Editing a minibinder against an SRPBCC domain-containing protein

The target is an SRPBCC domain-containing protein from an Acidimicrobiia bacterium.

Target sequence: MKVVDSPRGVARLVGDVSASPLEVYRYFTDPELLTTWWPEQASVDERADGLYEFAWPGQDVRLVGQFIVTDPGRRLVFTWSFTHEPLPPSTVDIGFEEAGGGTRLTIEHTHGDDPDERQGYVDGWKHFVERLRGVLSDD

Starting binder: MDLEEAERKFKELLKKVTEENFPKLEGLLKKEFRRYAKLLIERGEIEKFYRARRQKYLNIIMYR

All structures and binding changes described here are computational predictions, not measurements.

The first step is I46->Y + Q55->N + K56->Y, all in the binder's third helix. Q55 grazes target D116 and E117, while the other two make no lasting contact. The combination is expected to improve binding and becomes the reference. N55 settles against target D116, and binder L58 gains target W80 and F82, although hydrogen bonds to target Q59 are lost. The shorter amide may seat the helix better, but the tyrosines could contribute indirectly.

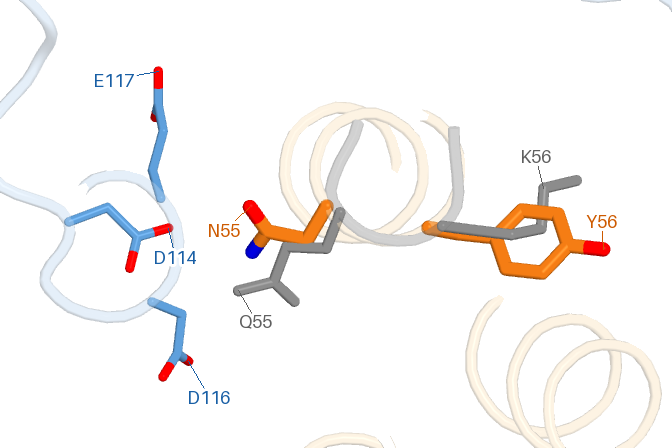
Q55->N and K56->Y near target D114, D116 and E117, with old side chains gray, new ones orange and target residues blue. Here and below, any dashes link polar atoms that lie close in one sampled model; the description keeps to bonds found in a majority of the models.

Y63->F + R64->P alters the binder's tail. Y63 skims target H127 and R131; R64 lies against target Q59 and hydrogen-bonds through its backbone to R131. Set against the reference, this variant is predicted to be a roughly equivalent binder, and is not kept. F63 rests on H127 while P64 only brushes target W56 and Q59, so the arginine's contacts look dispensable or compensated.

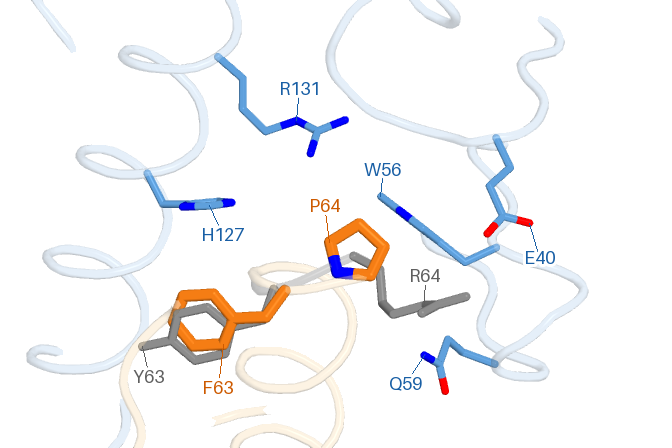
Y63->F and R64->P near target W56, Q59, H127 and R131.

L14->M + I60->L + R64->P revisits that tail arginine. L14, in the first helix, has no stable target contact, and I60, in the third, leans on target Q59. Predicted binding is stronger, making this the reference. L60 keeps Q59, binder L58 trades target F82 for F128, and Y63 gains target H127. Since the proline brought no gain in its earlier pairing, I suspect M14 or L60, though neither is isolated.

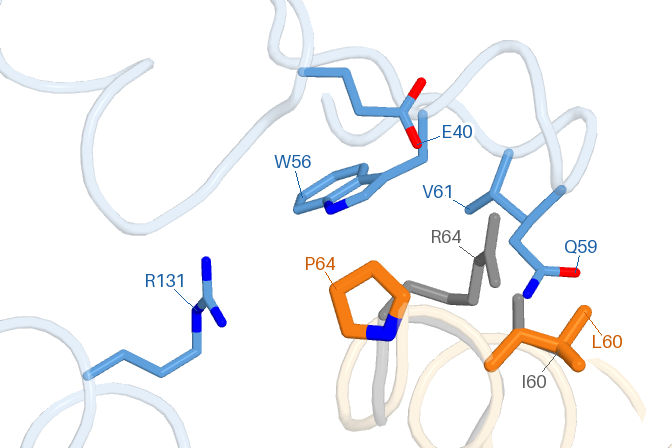
I60->L and R64->P near target W56, Q59, V61 and R131.

Next comes F22->L + Y57->F + L60->Y. F22, in the second helix, grazes target Q59; in the third, Y57 covers target V61 and F82, and L60 meets Q59. The modelled consequence is greatly weakened binding, and the edits are dropped. No reliable complex emerges, so contacts cannot tell us why. Shrinking F22 might loosen the binder's fold, or tyrosine might crowd position 60.

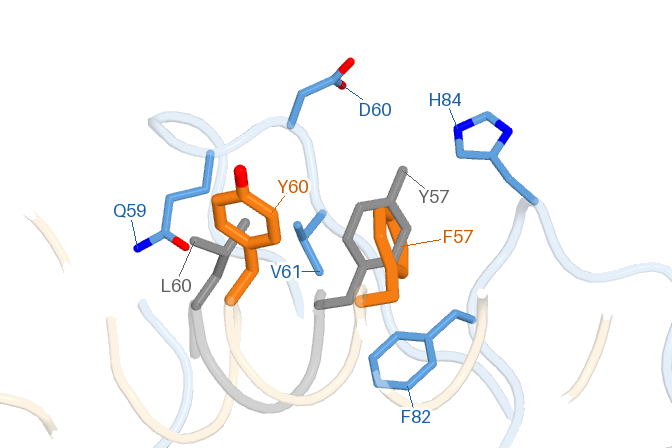
Y57->F and L60->Y near target Q59, V61 and F82.

E32->A + R35->D + N59->I changes two positions in the binder's second helix and one in its third, none in steady touch with the target. It is expected to improve binding and is carried forward. The new residues also stay off the target, but binder K30 regains its hydrogen bond to target Q59, R51 meets target L87, and N55 returns to target D116. Other contacts lapse, and any benefit is presumably indirect, perhaps through helix stability.

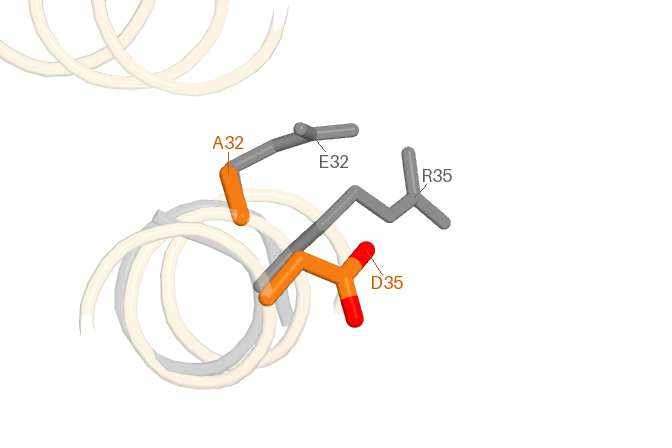
E32->A and R35->D, with no target residue close enough to draw.

In E19->H + L58->Q + L60->F, the loop residue E19 starts out salt-bridged to target R131, L58 nestles against target F82, G120 and Y121, and L60 touches target Q59. The variant is a weaker predicted binder, so the reference stands. H19 lies against target H127 without the salt bridge, F60 retains Q59, and Q58 hydrogen-bonds to the G120 backbone but leaves F82. An amide probably suits this aromatic patch less well than leucine.

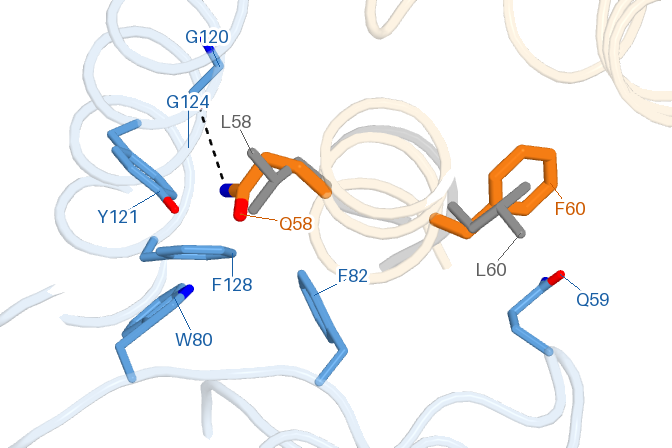
L58->Q and L60->F near target Q59, F82, G120 and Y121.

E19->K + R54->E + M62->I again removes target R131's partner and changes two third-helix residues. R54 forms salt bridges with target E85 and E117, hydrogen-bonds to the P88 backbone and lies along F82 and L87. M62 spans target D123, G124, H127 and F128. Computed binding falls far below the reference, which stays. There is no trustworthy pose to inspect, but both charge reversals would put like charges together, a plausible cause.

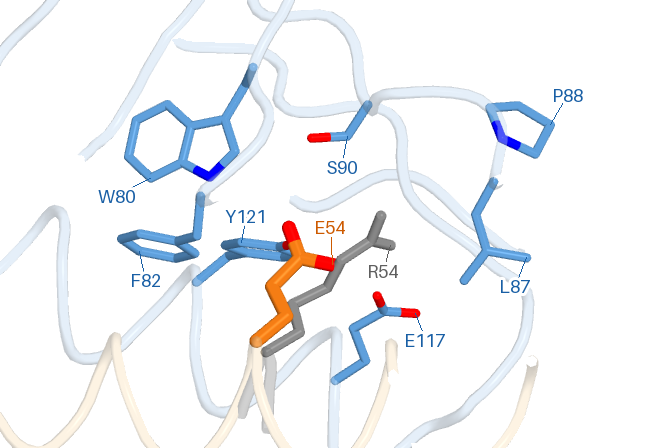
R54->E near target F82, L87, P88 and E117.

Y57->F + L60->I removes a hydroxyl from the ring covering target V61 and F82 and restores isoleucine beside target Q59. The predicted consequence is weakened binding, and both edits are discarded. F57 keeps the same partners and I60 adds V61, but binder Y63 loses a backbone hydrogen bond to Q59. Branching near the backbone at 60 may shift the tail, though the missing hydroxyl could matter too.

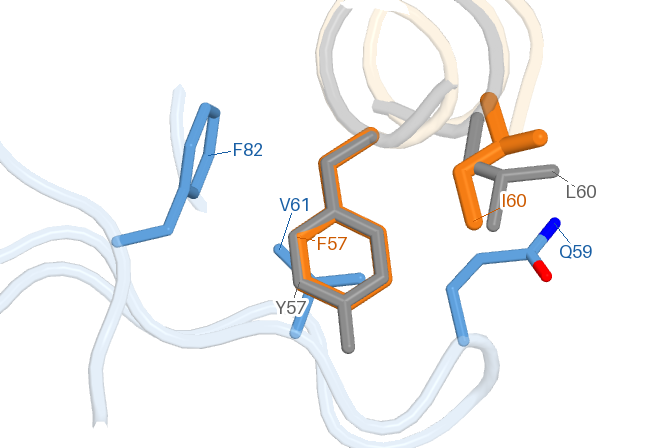
Y57->F and L60->I near target Q59, V61 and F82.

R51->Q + L60->A + M62->F stays in the third helix. R51 touches target L87 and pairs with E117, L60 meets target Q59, and M62 lies along the target helix around H127. This is expected to weaken binding and is set aside. Q51 offers E117 only a neutral hydrogen bond, A60 scarcely reaches Q59, and F62 keeps methionine's neighbors but loses its backbone hydrogen bond to H127. Each loss could contribute.

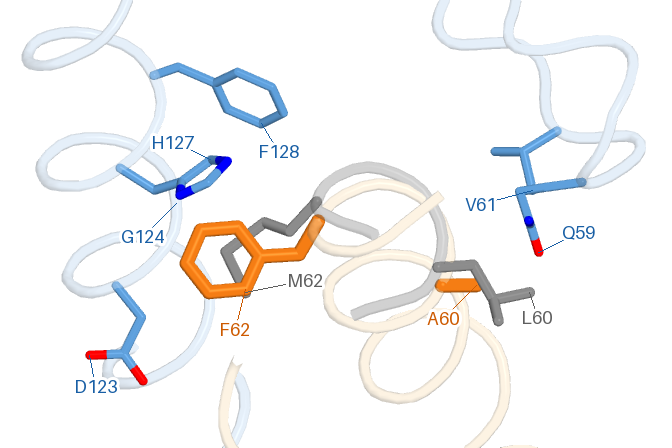
L60->A and M62->F near target Q59, D123, H127 and F128.

With Y50->V + M62->S + Y63->L, three large side chains shrink. Y50, in the third helix, rests on target P86 and L87; M62 spans target D123, G124, H127 and F128; Y63 contacts target H127 and Q59. The variant is a much weaker binder in the prediction and is not retained. V50 still reaches its loop, but S62 keeps only H127, which L63 hardly meets. Lost coverage of the target helix is the likeliest explanation.

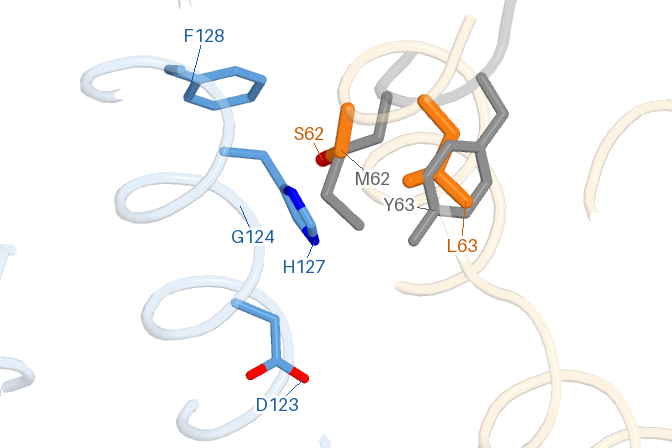
M62->S and Y63->L near target D123, G124, H127 and F128.

F22->N + Y50->I + R54->K replaces the ring grazing target Q59, the ring on target P86 and L87, and the arginine between target E85 and E117. Predicted binding is far lower, leaving the reference unchanged. No dependable pose is found. Lysine preserves charge but lacks arginine's flat, hydrogen-bonding guanidinium group; equally, a polar residue at 22 might unsettle the fold.

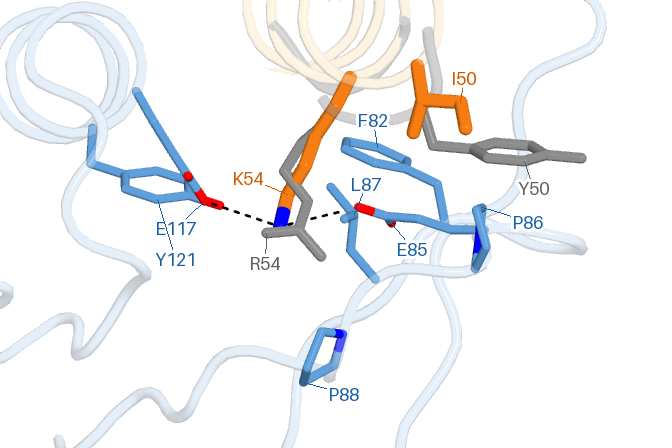
Y50->I and R54->K near target E85, P86, L87 and E117.

Now take K30->Y + R53->Q + I61->L. K30, in the second helix, hydrogen-bonds to target Q59. In the third, R53 bonds to the backbone of target T83 and H84, and I61 fits against target W56, V61 and F128. The computed consequence is weakened binding, so the edits are dropped. Y30 and Q53 both disengage, while L61 exchanges V61 for target F82. The lost hydrogen bonds are a reasonable suspect.

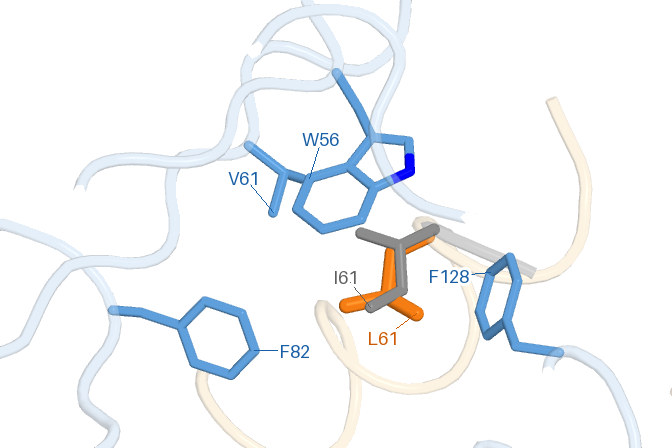
I61->L near target W56, V61, F82 and F128.

R53->G + N55->L + L60->V changes the third-helix residues facing target T83 and H84, D116 and E117, and Q59, respectively. It is expected to weaken binding sharply and is not kept. G53 loses the loop, while L55 and V60 keep their neighbors. Glycine may also destabilize the helix, and leucine is a poor chemical match for carboxylates.

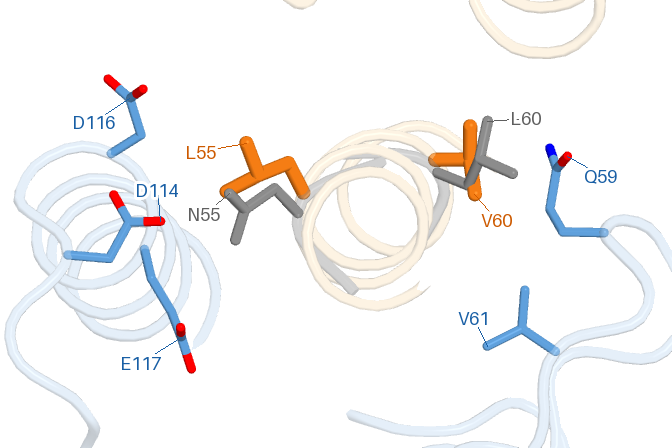
N55->L and L60->V near target Q59, D116 and E117.

R54->Q + L58->M + M62->L edits the arginine bridging target E85 and E117, the leucine against target F82, G120 and Y121, and the methionine beside target H127. The variant is predicted to bind far more weakly than the reference, which stands. L62 preserves methionine's contacts and M58 stays among aromatics. Q54 hydrogen-bonds to E117 but loses the salt bridges and the bond to target P88. Every variant replacing R54 has fared very poorly, suggesting that arginine itself matters, though it never changes alone.

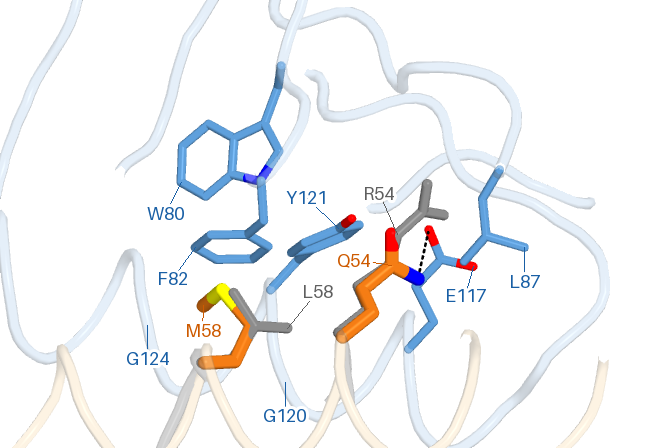
R54->Q and L58->M near target W80, F82, E117 and Y121.

K16->L + L29->F changes residues in the first and second helices that have no persistent target contact. Modelled binding is higher, and this becomes the reference. Neither new side chain engages the target, yet binder M14 now touches target D116 and N55 hydrogen-bonds to target D114. Better packing within the binder might explain this, but the contacts do not establish it.

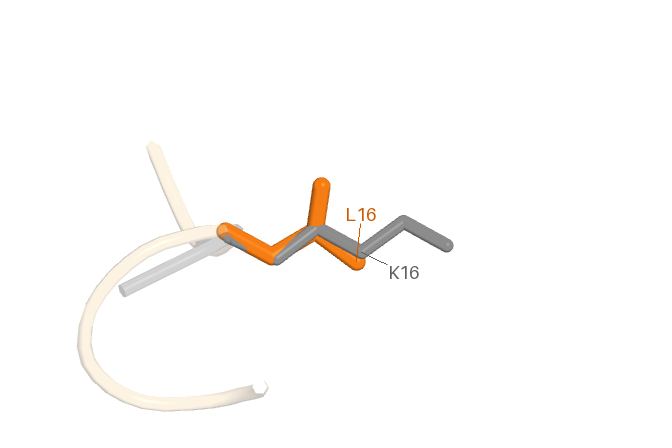
K16->L, with no target residue close enough to draw.

In E26->M + Y57->K + L58->F, the second-helix E26 skims target Q59, Y57 covers target V61 and F82, and L58 sits against target W80, F82, G120 and Y121. The predicted consequence is greatly weakened binding, and the edits are discarded. M26 disengages, K57 bonds to the backbone of target Q59 and D60 but abandons F82, and F58 loses W80. The new polar contacts apparently cannot make up for the poorer hydrophobic fit.

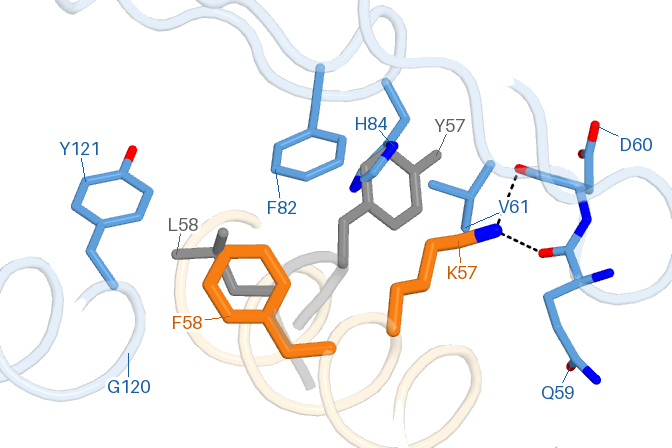
Y57->K and L58->F near target Q59, D60, V61 and F82.

The best design is therefore the reference containing K16->L + L29->F. It also carries L14->M, E32->A, R35->D, I46->Y, Q55->N, K56->Y, N59->I, I60->L and R64->P, and is predicted to bind far better than the start, with a confidently modelled interface.

Final binder: MDLEEAERKFKELMKLVTEENFPKLEGLFKKAFRDYAKLLIERGEYEKFYRARRNYYLILIMYP

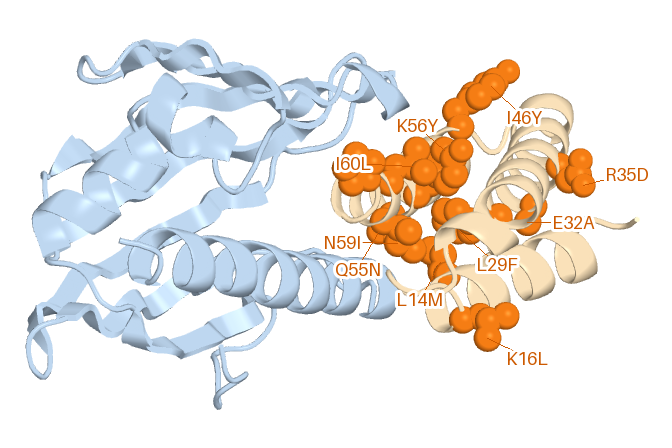
The final complex, with the target pale blue, the binder pale orange and side chains differing from the start as orange spheres.

For this target, the predictions favor an interface carried by the binder's third helix and tail, though grouped edits leave individual preferences tentative. They favor arginine at 54 between target E85 and E117, arginine at 53 reaching the T83 and H84 backbone, and a small amide at 55 beside D114 and D116. Y57, L58 and I61 supply nonpolar surface for the target patch around W56, V61, W80, F82 and F128. Methionine at 62 and an aromatic at 63 cover the helix around target H127, while Y50 covers P86 and L87. At the edges, they favor L60 and K30 beside target Q59, and an acid at 19 facing R131.

The predictions argue against reversing paired charges, making 57 or 58 strongly polar, shrinking 62, putting glycine at 53, or assuming that a similar side chain will do at 54 or 60. Every retained step includes positions off the interface, so the scaffold behind the binding helix deserves attention too.